Editing a minibinder against a bacterial four helix bundle protein

The target is a four helix bundle protein from bacteria.

Target sequence: MQSFKDLTVWQKSFELVEKIYSCTSELPREEMFGVVGQLRRAAVSIPSNIAEGCARNNRKEYLQFIGIARGSAAEVETQLLIIQKVYDLDVEAELMLLNEVRRMLTTLNQKLRT

Starting binder sequence: MISKEEVKEAFEQFMEFVKENSSLETQIEIFENFLEFFESRGLEEDEVFKEIAEDLKEAIKEAKEKLKKQ

Co-folded model of the target and the binder:
């Protein structure tokens, strides 16, 4: 049960990575070294921290890595809002998926604290 | 928690998804970012992440070779 839910959030975070790369592929090349690069690295860190937390097989460490993933998700939101405003880019699908991932990470974080 | 086999299988499915849905340039960028993350965290010390890193390197090599033929 717990493993299945962890797998679901991890798979959704992978989908988010692909969506972010896809929607930013149209932006000017110089942004790949700035805001877009930061956004893409933050997106990759979400599933990567979940996976690292799972590999530790330790509840306290798992909670720590889930917290890091949540911080990365907050960074992704900020950067998506920046590129939406600056480039008038439609990021609604990406924001919806991000919010789904954030809700699941928050639930998991609360569960691990009990 | 997710088992090591589930971690590897989910990553393999993700890599297939990326190959099916992304340009060769985007595949390289995604896979290089994951590889860079793993290397920066020393995750290759874990056998599962070592195997994933090797798969990422092979996929990057294949994508770069396909780009040369375009």
């Amino acid at each position: 049960m717990q493993s299945f839910k962890d797998l679901t959030v991890w798979q959704k975070s992978f989908e988010l990575v692909e969506k972010i790369y896809s929607c930013t592929s149209e932006l000017p090349r110089e942004e790949m070294f700035g805001v877009v690069g930061q956004l893409r690295r933050a997106a990759v860190s979400i599933p990567s921290n979940i996976a690292e937390g799972c590999a530790r097989n330790n509840r306290k460490e798992y909670l720590q890595f889930i917290g890091i993933a949540r911080g990365s998700a907050a960074e992704v939101e900020t950067q998506l809002l920046i590129i939406q405003k600056v480039y008038d880019l439609d990021v609604e699908a990406e924001l919806m998926l991000l919010n789904e991932v954030r809700r699941m990470l928050t639930t998991l974080n609360q569960k691990l604290r009990t | 928690m997710i088992s090591k086999e589930e971690v590897k299988e989910a990553f393999e499915q993700f890599m297939e998804f990326v190959k099916e849905n992304s340009s060769l340039e985007t595949q390289i960028e995604i896979f290089e970012n994951f590889l860079e993350f793993f290397e920066s965290r020393g995750l290759e010390e874990d056998e599962v992440f070592k195997e994933i890193a090797e798969d990422l390197k092979e996929a990057i090599k294949e994508a770069k070779e396909k780009l040369k033929k375009q």

All structures and effects on binding described here are a prediction model's estimates, presumably reasonable but not measured.

1. The first variant is N33D/D46M, with the starting design as the baseline. N33, on the binder's second helix, hydrogen-bonds to target Y21 and rests against target V44, while D46, in the following loop, has no steady partner. The result is a large predicted gain, and the variant becomes the baseline. D33 keeps the hydrogen bond, and M46 reaches target A55. The new nonpolar contact may help, as may a carboxylate near target R40 and R41, but the two contributions cannot be separated.

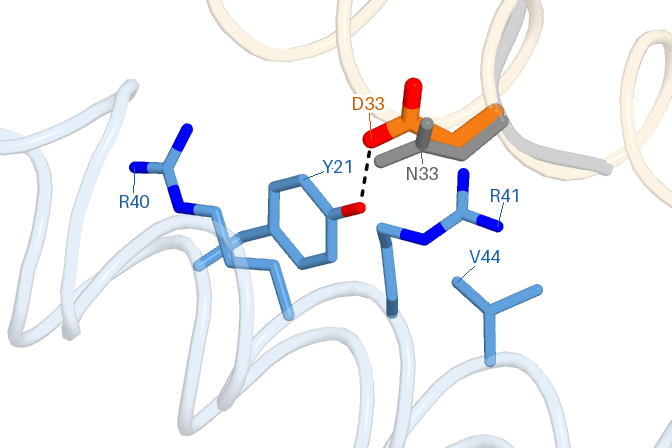
N33D beside target Y21, R40, R41 and V44, with the old side chain in gray, the new one in orange and target residues in blue. Here and below, any dashes link polar atoms that lie close in one sampled model; the text counts only contacts that most of the models share.

2. F34W enlarges a second-helix ring that sits among target F14, V17, V44 and P47. The calculation strongly disfavors it, so F34 stays. The variant cannot be placed reliably on the target, which leaves no contacts to interpret. Presumably this hydrophobic patch has room for a phenyl ring but not for an indole.

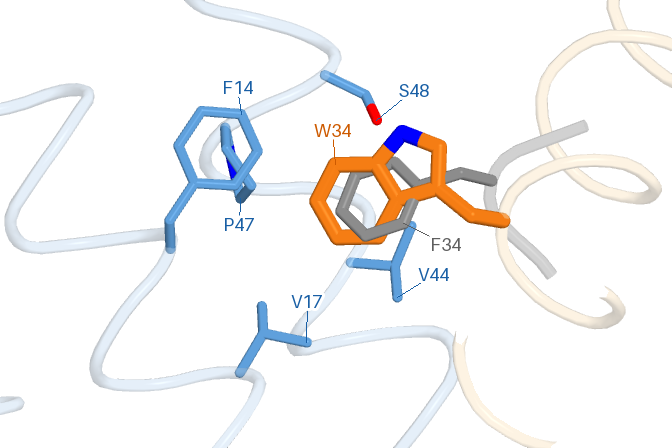
F34W among target F14, V17, V44, P47 and S48.

3. In I2L/F37Q, the old I2 lies near the binder's N terminus against target D6, L7, W10 and C54, and the second-helix F37 covers target S45 and S48. This variant is predicted to bind more tightly, and both edits are carried forward. L2 keeps the same neighbors. Q37 touches target V44 and hydrogen-bonds to both serines and to the backbone of target R41. An amide plausibly suits these polar groups better than a ring does, although the leucine may also contribute.

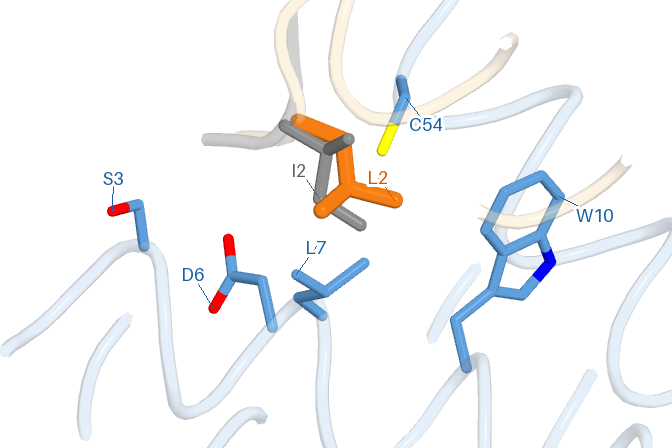
I2L with target S3, D6, L7, W10 and C54.

4. V7N/D33W changes a first-helix valine that leans on target W10, together with the aspartate bonded to target Y21. It underperforms badly in silico and is dropped. No dependable binding arrangement emerges. Asparagine puts a polar group at a hydrophobic contact, and tryptophan replaces a small hydrogen-bond acceptor with a bulky ring, so either could be responsible.

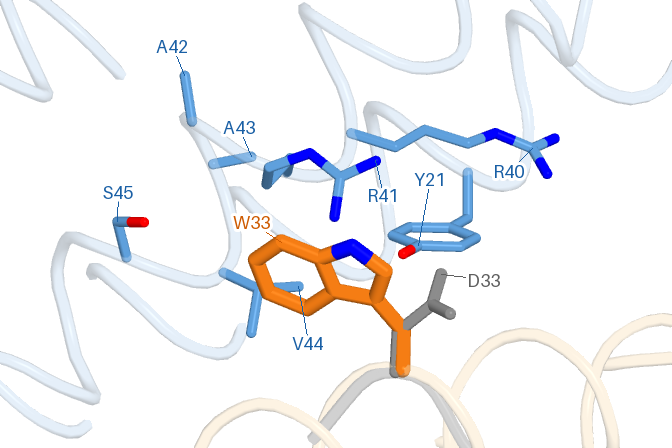
D33W laid onto the earlier design's pose, near target Y21, R40, R41, V44 and S45.

5. Both edits in E29D/F38L fall on the second helix, where E29 touches target Y21 and forms a salt bridge with target R40, and F38 touches target S48. Predicted binding is about the same, and the baseline stands. D29 keeps both interactions, but L38 makes no steady contact, and binder Q37 loses its hydrogen bonds to target R41 and S48. The ring at 38 may help to position its neighbor.

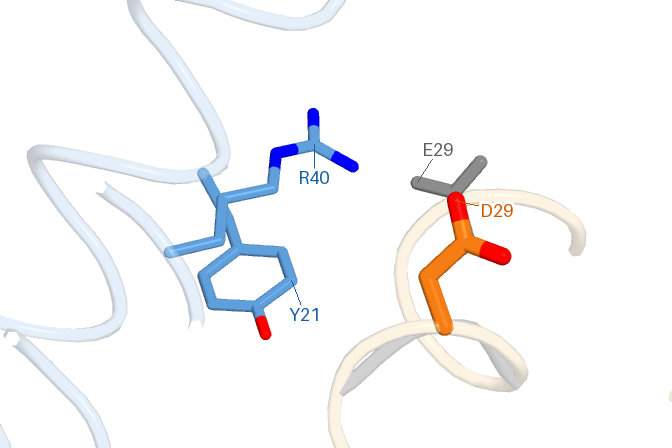
E29D next to target Y21 and R40.

6. E36P replaces a second-helix glutamate that has no lasting contact with the target. A large predicted loss follows, and E36 is retained. The proline makes no contact either, but the adjacent Q37 loses its hold on target S45 and the backbone of target R41. Lacking an amide hydrogen, proline probably distorts the helix just where it presents interface side chains.

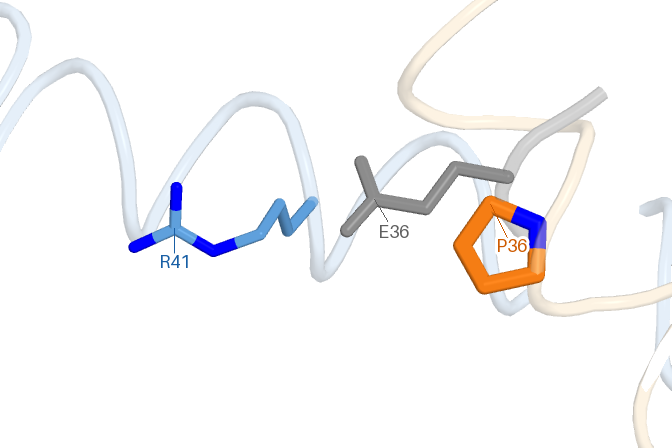
E36P with target R41.

7. E29D now appears alone, shortening the side chain that meets target Y21 and R40. It outperforms the baseline in silico and is adopted. D29 preserves those contacts and, in this model, adds a salt bridge to target R29, so the shorter acid may sit better among the arginines. The comparison with variant 5 suggests that F38L cancels this benefit.

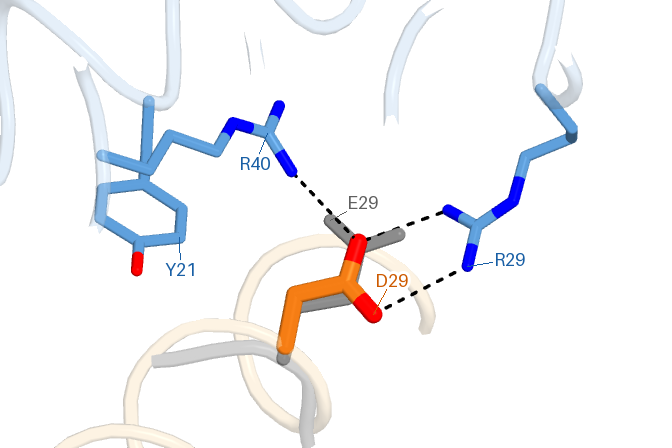
E29D with target Y21, R29 and R40.

8. V7I/A10G/T26I alters two first-helix residues that both touch target W10, plus a second-helix threonine that touches target Y21. The calculation favors the combination, which becomes the baseline. I7 spans target W10, A51 and A55, G10 only grazes target W10 and F14, and I26 lies against target S25. Among the shifts elsewhere, binder F11 reaches target W10, binder M46 meets target R56, and binder R41 takes over from Q37 in hydrogen bonding to target S45. More bulk at 7 and less at 10 may seat the helix better around the tryptophan, though no edit is isolated.

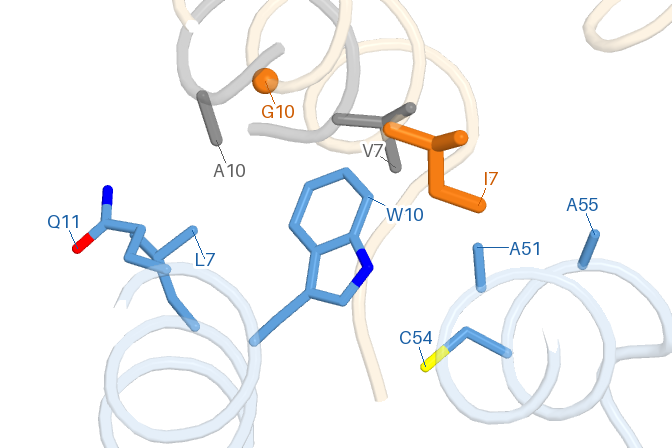
V7I and A10G with target L7, W10, Q11, A51, C54 and A55.

9. N21K puts a lysine at the end of the first helix, where the asparagine has no regular target partner. The prediction is essentially unchanged, so N21 remains. K21 reaches target E18, but without a steady salt bridge, and a touch at the rim of the interface is probably worth little.

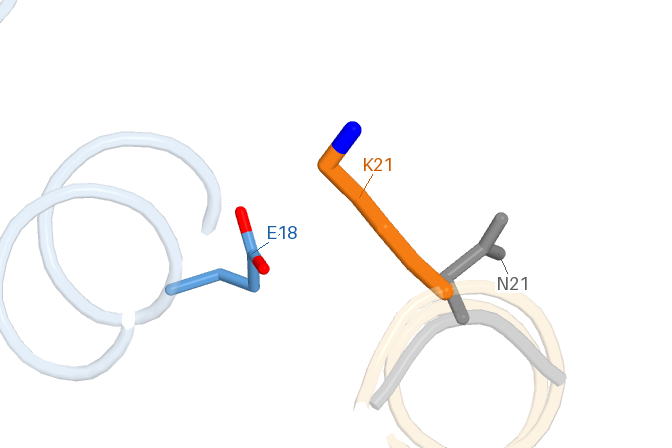
N21K beside target E18.

10. F14I/D29G replaces the binder's first-helix F14, which lies against the target's own F14, and the aspartate that engages target Y21 and R40. The variant is predicted to bind much more weakly and is discarded. I14 still touches target F14, and the G29 backbone hydrogen-bonds to target Y21, but the salt bridge is gone and nearby packing rearranges. The lost charge, a more flexible helix and the missing aromatic ring could each contribute.

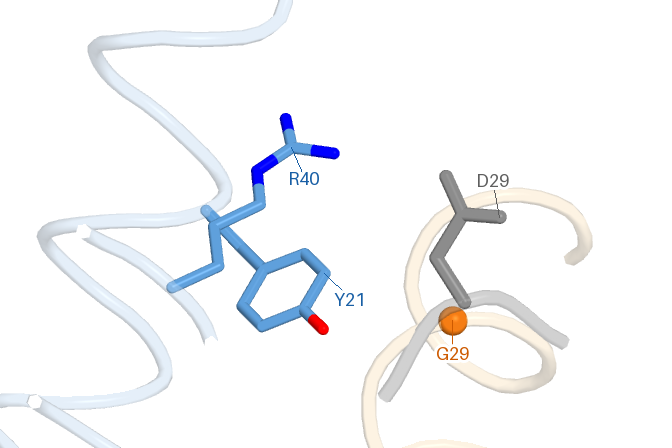
D29G with target Y21 and R40.

11. F17Y adds a hydroxyl to a first-helix ring resting on target E18. The calculation shows no real preference, and the baseline is kept. Y17 makes the same contact with no new hydrogen bond, so the hydroxyl may simply face solvent.

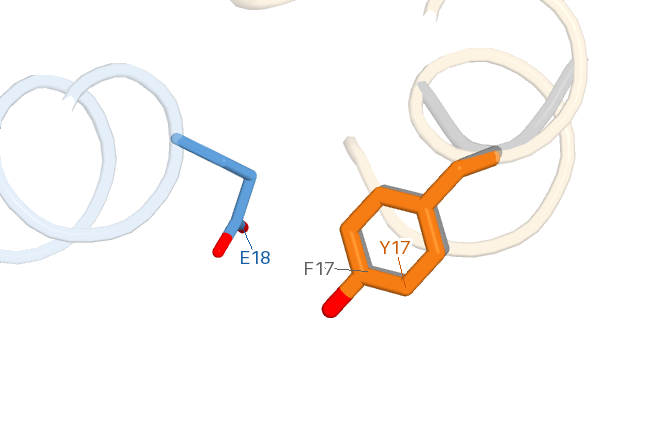
F17Y against target E18.

12. K19Q/E44L removes a charge from the first helix and another from the loop after the second, neither in steady contact with the target. It performs about as well as the baseline in silico and is not taken up. The new side chains also stay off the target. Binder F49, on the third helix, loses contact with target E52, apparently at little cost.

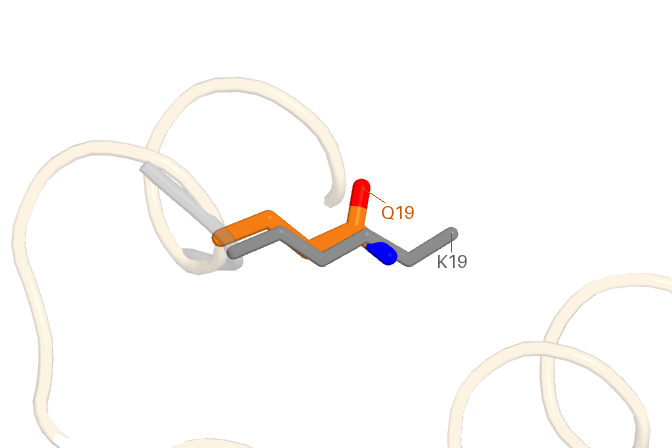
K19Q, with no target residue close enough to be drawn.

13. F17Y/S40E combines the edit at the ring touching target E18 with one at a second-helix serine that has no steady partner. There is no appreciable predicted gain or loss, and neither edit is kept. Y17 again rests on target E18, and E40 finds nothing to pair with, which probably explains the indifference.

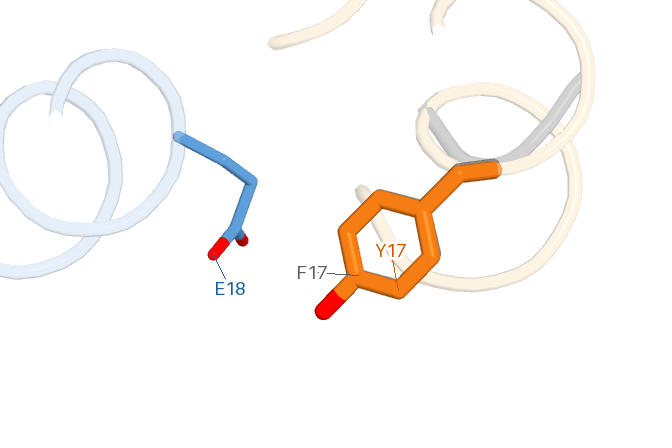
F17Y and the neighboring target E18.

14. M15I/F17Y/E45K involves the first helix and the loop after the second. Of the old residues, only F17 consistently touches the target, at E18. The variant comes out level in the calculation, leaving the baseline in place. Y17 holds that contact while I15 and K45 make none, so even a charge reversal seems tolerated at this loop position.

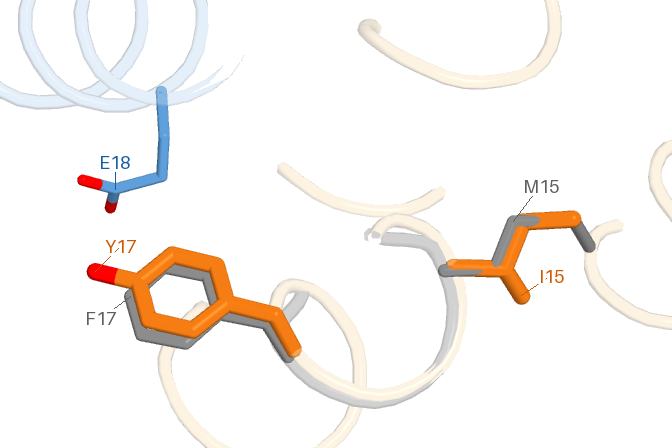
F17Y and M15I with target E18.

15. I7W/F34M changes the isoleucine spanning target W10, A51 and A55 and the ring set among target F14, V17, V44 and P47. The predicted loss is large, and both edits are rejected. W7 trades target A55 for C54, M34 retains only target F14 and V44, and the binder's N terminus loses contacts with target D6 and W10. Tryptophan may crowd binder L2 aside while methionine underfills its patch, but their shares of the loss are unknown.

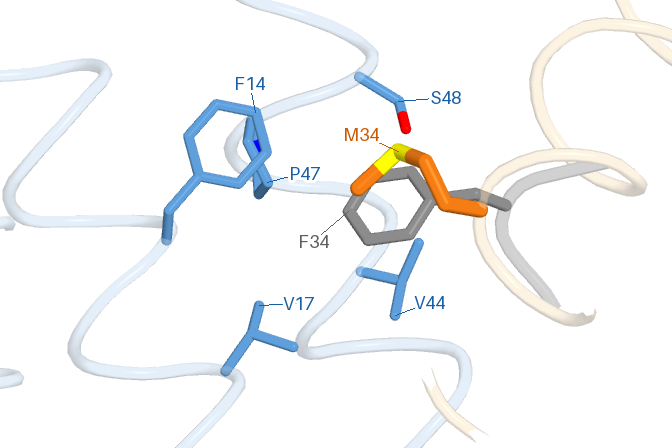
F34M among target F14, V17, V44, P47 and S48.

16. S40E by itself adds a charge at the second-helix serine that lacks a target partner. Predicted binding hardly moves, and S40 stays. As in variant 13, the glutamate forms no steady contact and is presumably left in solvent.

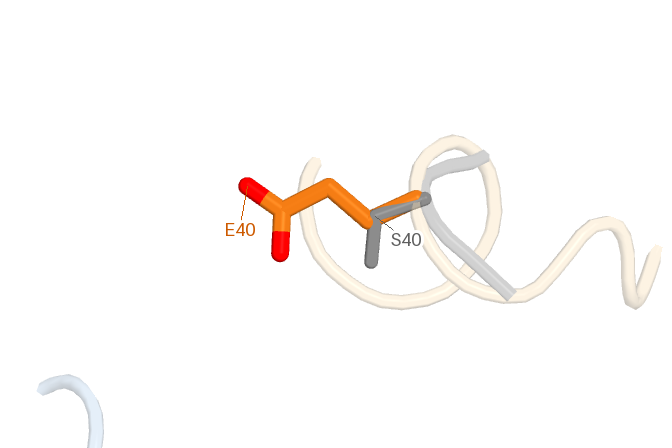
S40E, with no target residue near enough to show.

17. L35V/K64E edits the second and third helices at positions that do not engage the target. The calculation rates it about equal to the baseline, which is retained. Neither new residue reaches the target. Binder F34 loses target V17 and binder R41 loses its hydrogen bond to target S45, which suggests that these particular contacts are dispensable.

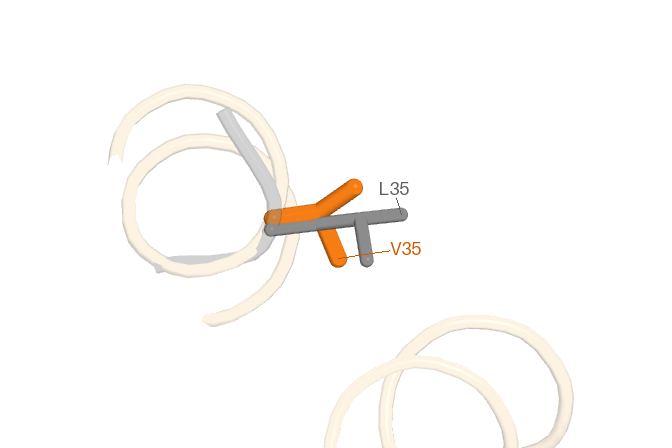
L35V, with no target residue within drawing range.

18. D33F puts a phenyl ring in place of the aspartate that touches and hydrogen-bonds to target Y21. It is heavily disfavored by the calculation, and D33 is kept. The model finds no trustworthy placement for the binder. Phenylalanine cannot make the hydrogen bond and is probably too large for the site, which suggests that D33W alone could account for the loss in variant 4.

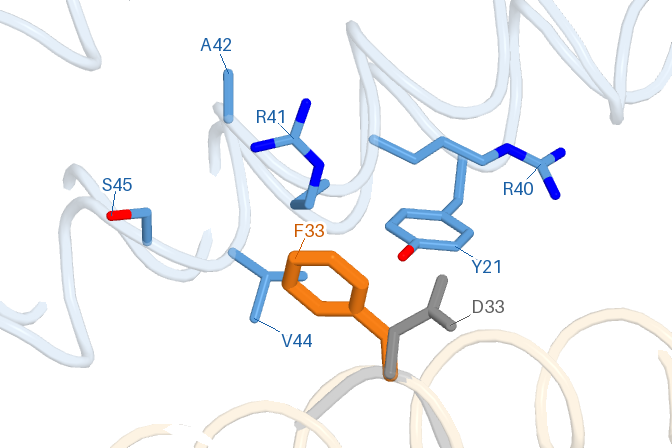
D33F laid onto the earlier design's pose, near target Y21, R40, R41, V44 and S45.

19. G10E adds a side chain where the first-helix glycine only brushes target W10 and F14. The variant is predicted to bind more weakly, so G10 remains. E10 touches target L7, W10 and Q11 and hydrogen-bonds to that glutamine, so the contacts alone do not explain the loss. Partly burying a charge beside the tryptophan may cost more than they return.

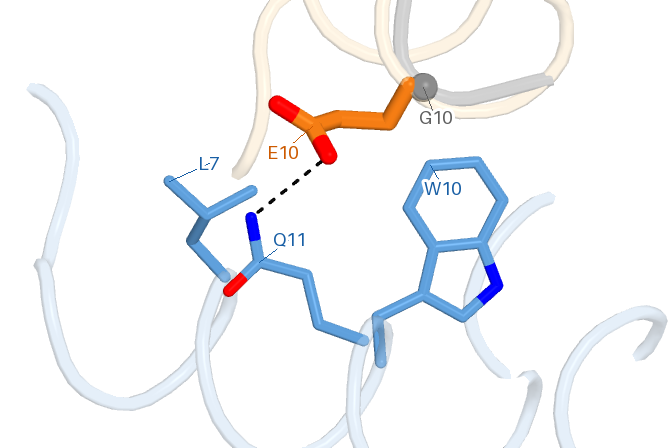
G10E with target L7, W10 and Q11.

The best design overall is variant 8, which carries I2L/V7I/A10G/T26I/E29D/N33D/F37Q/D46M. It shows a large predicted gain over the starting binder, and its interface is modelled with confidence.

Final binder sequence: MLSKEEIKEGFEQFMEFVKENSSLEIQIDIFEDFLEQFESRGLEEMEVFKEIAEDLKEAIKEAKEKLKKQ

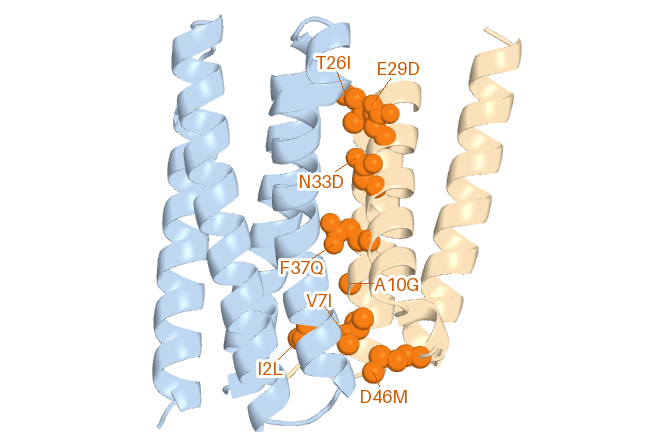
The whole final complex, with the target in pale blue, the binder in pale orange and side chains that differ from the start as orange spheres.

Against this target, the predictions favor closely fitted hydrophobic side chains along the surface around target W10 and F14. Binder L2 and I7 supply medium-sized aliphatic groups beside the tryptophan, with a small residue at position 10. Binder F11, F14 and F34 gather around target F14, and phenylalanine is the best residue tried at 34, where it also reaches target V17, V44 and P47. Binder M46 and F49 extend the packing toward target A55 and R56.

Along the rest of the second helix, the predictions favor polar partners: a short acid at 29 for target R40, a small hydrogen-bond acceptor at 33 for target Y21, and probably glutamine at 37 by target S45 and the backbone of target R41. Binder R41, never edited, pairs with target N49 and E52. The calculation disfavors an aromatic ring at 33, tryptophan at 34, proline at 36 and glutamate at 10, as well as the pairs I7W/F34M and F14I/D29G. Edits at the rim or away from the interface make little predicted difference, provided they leave the helices intact.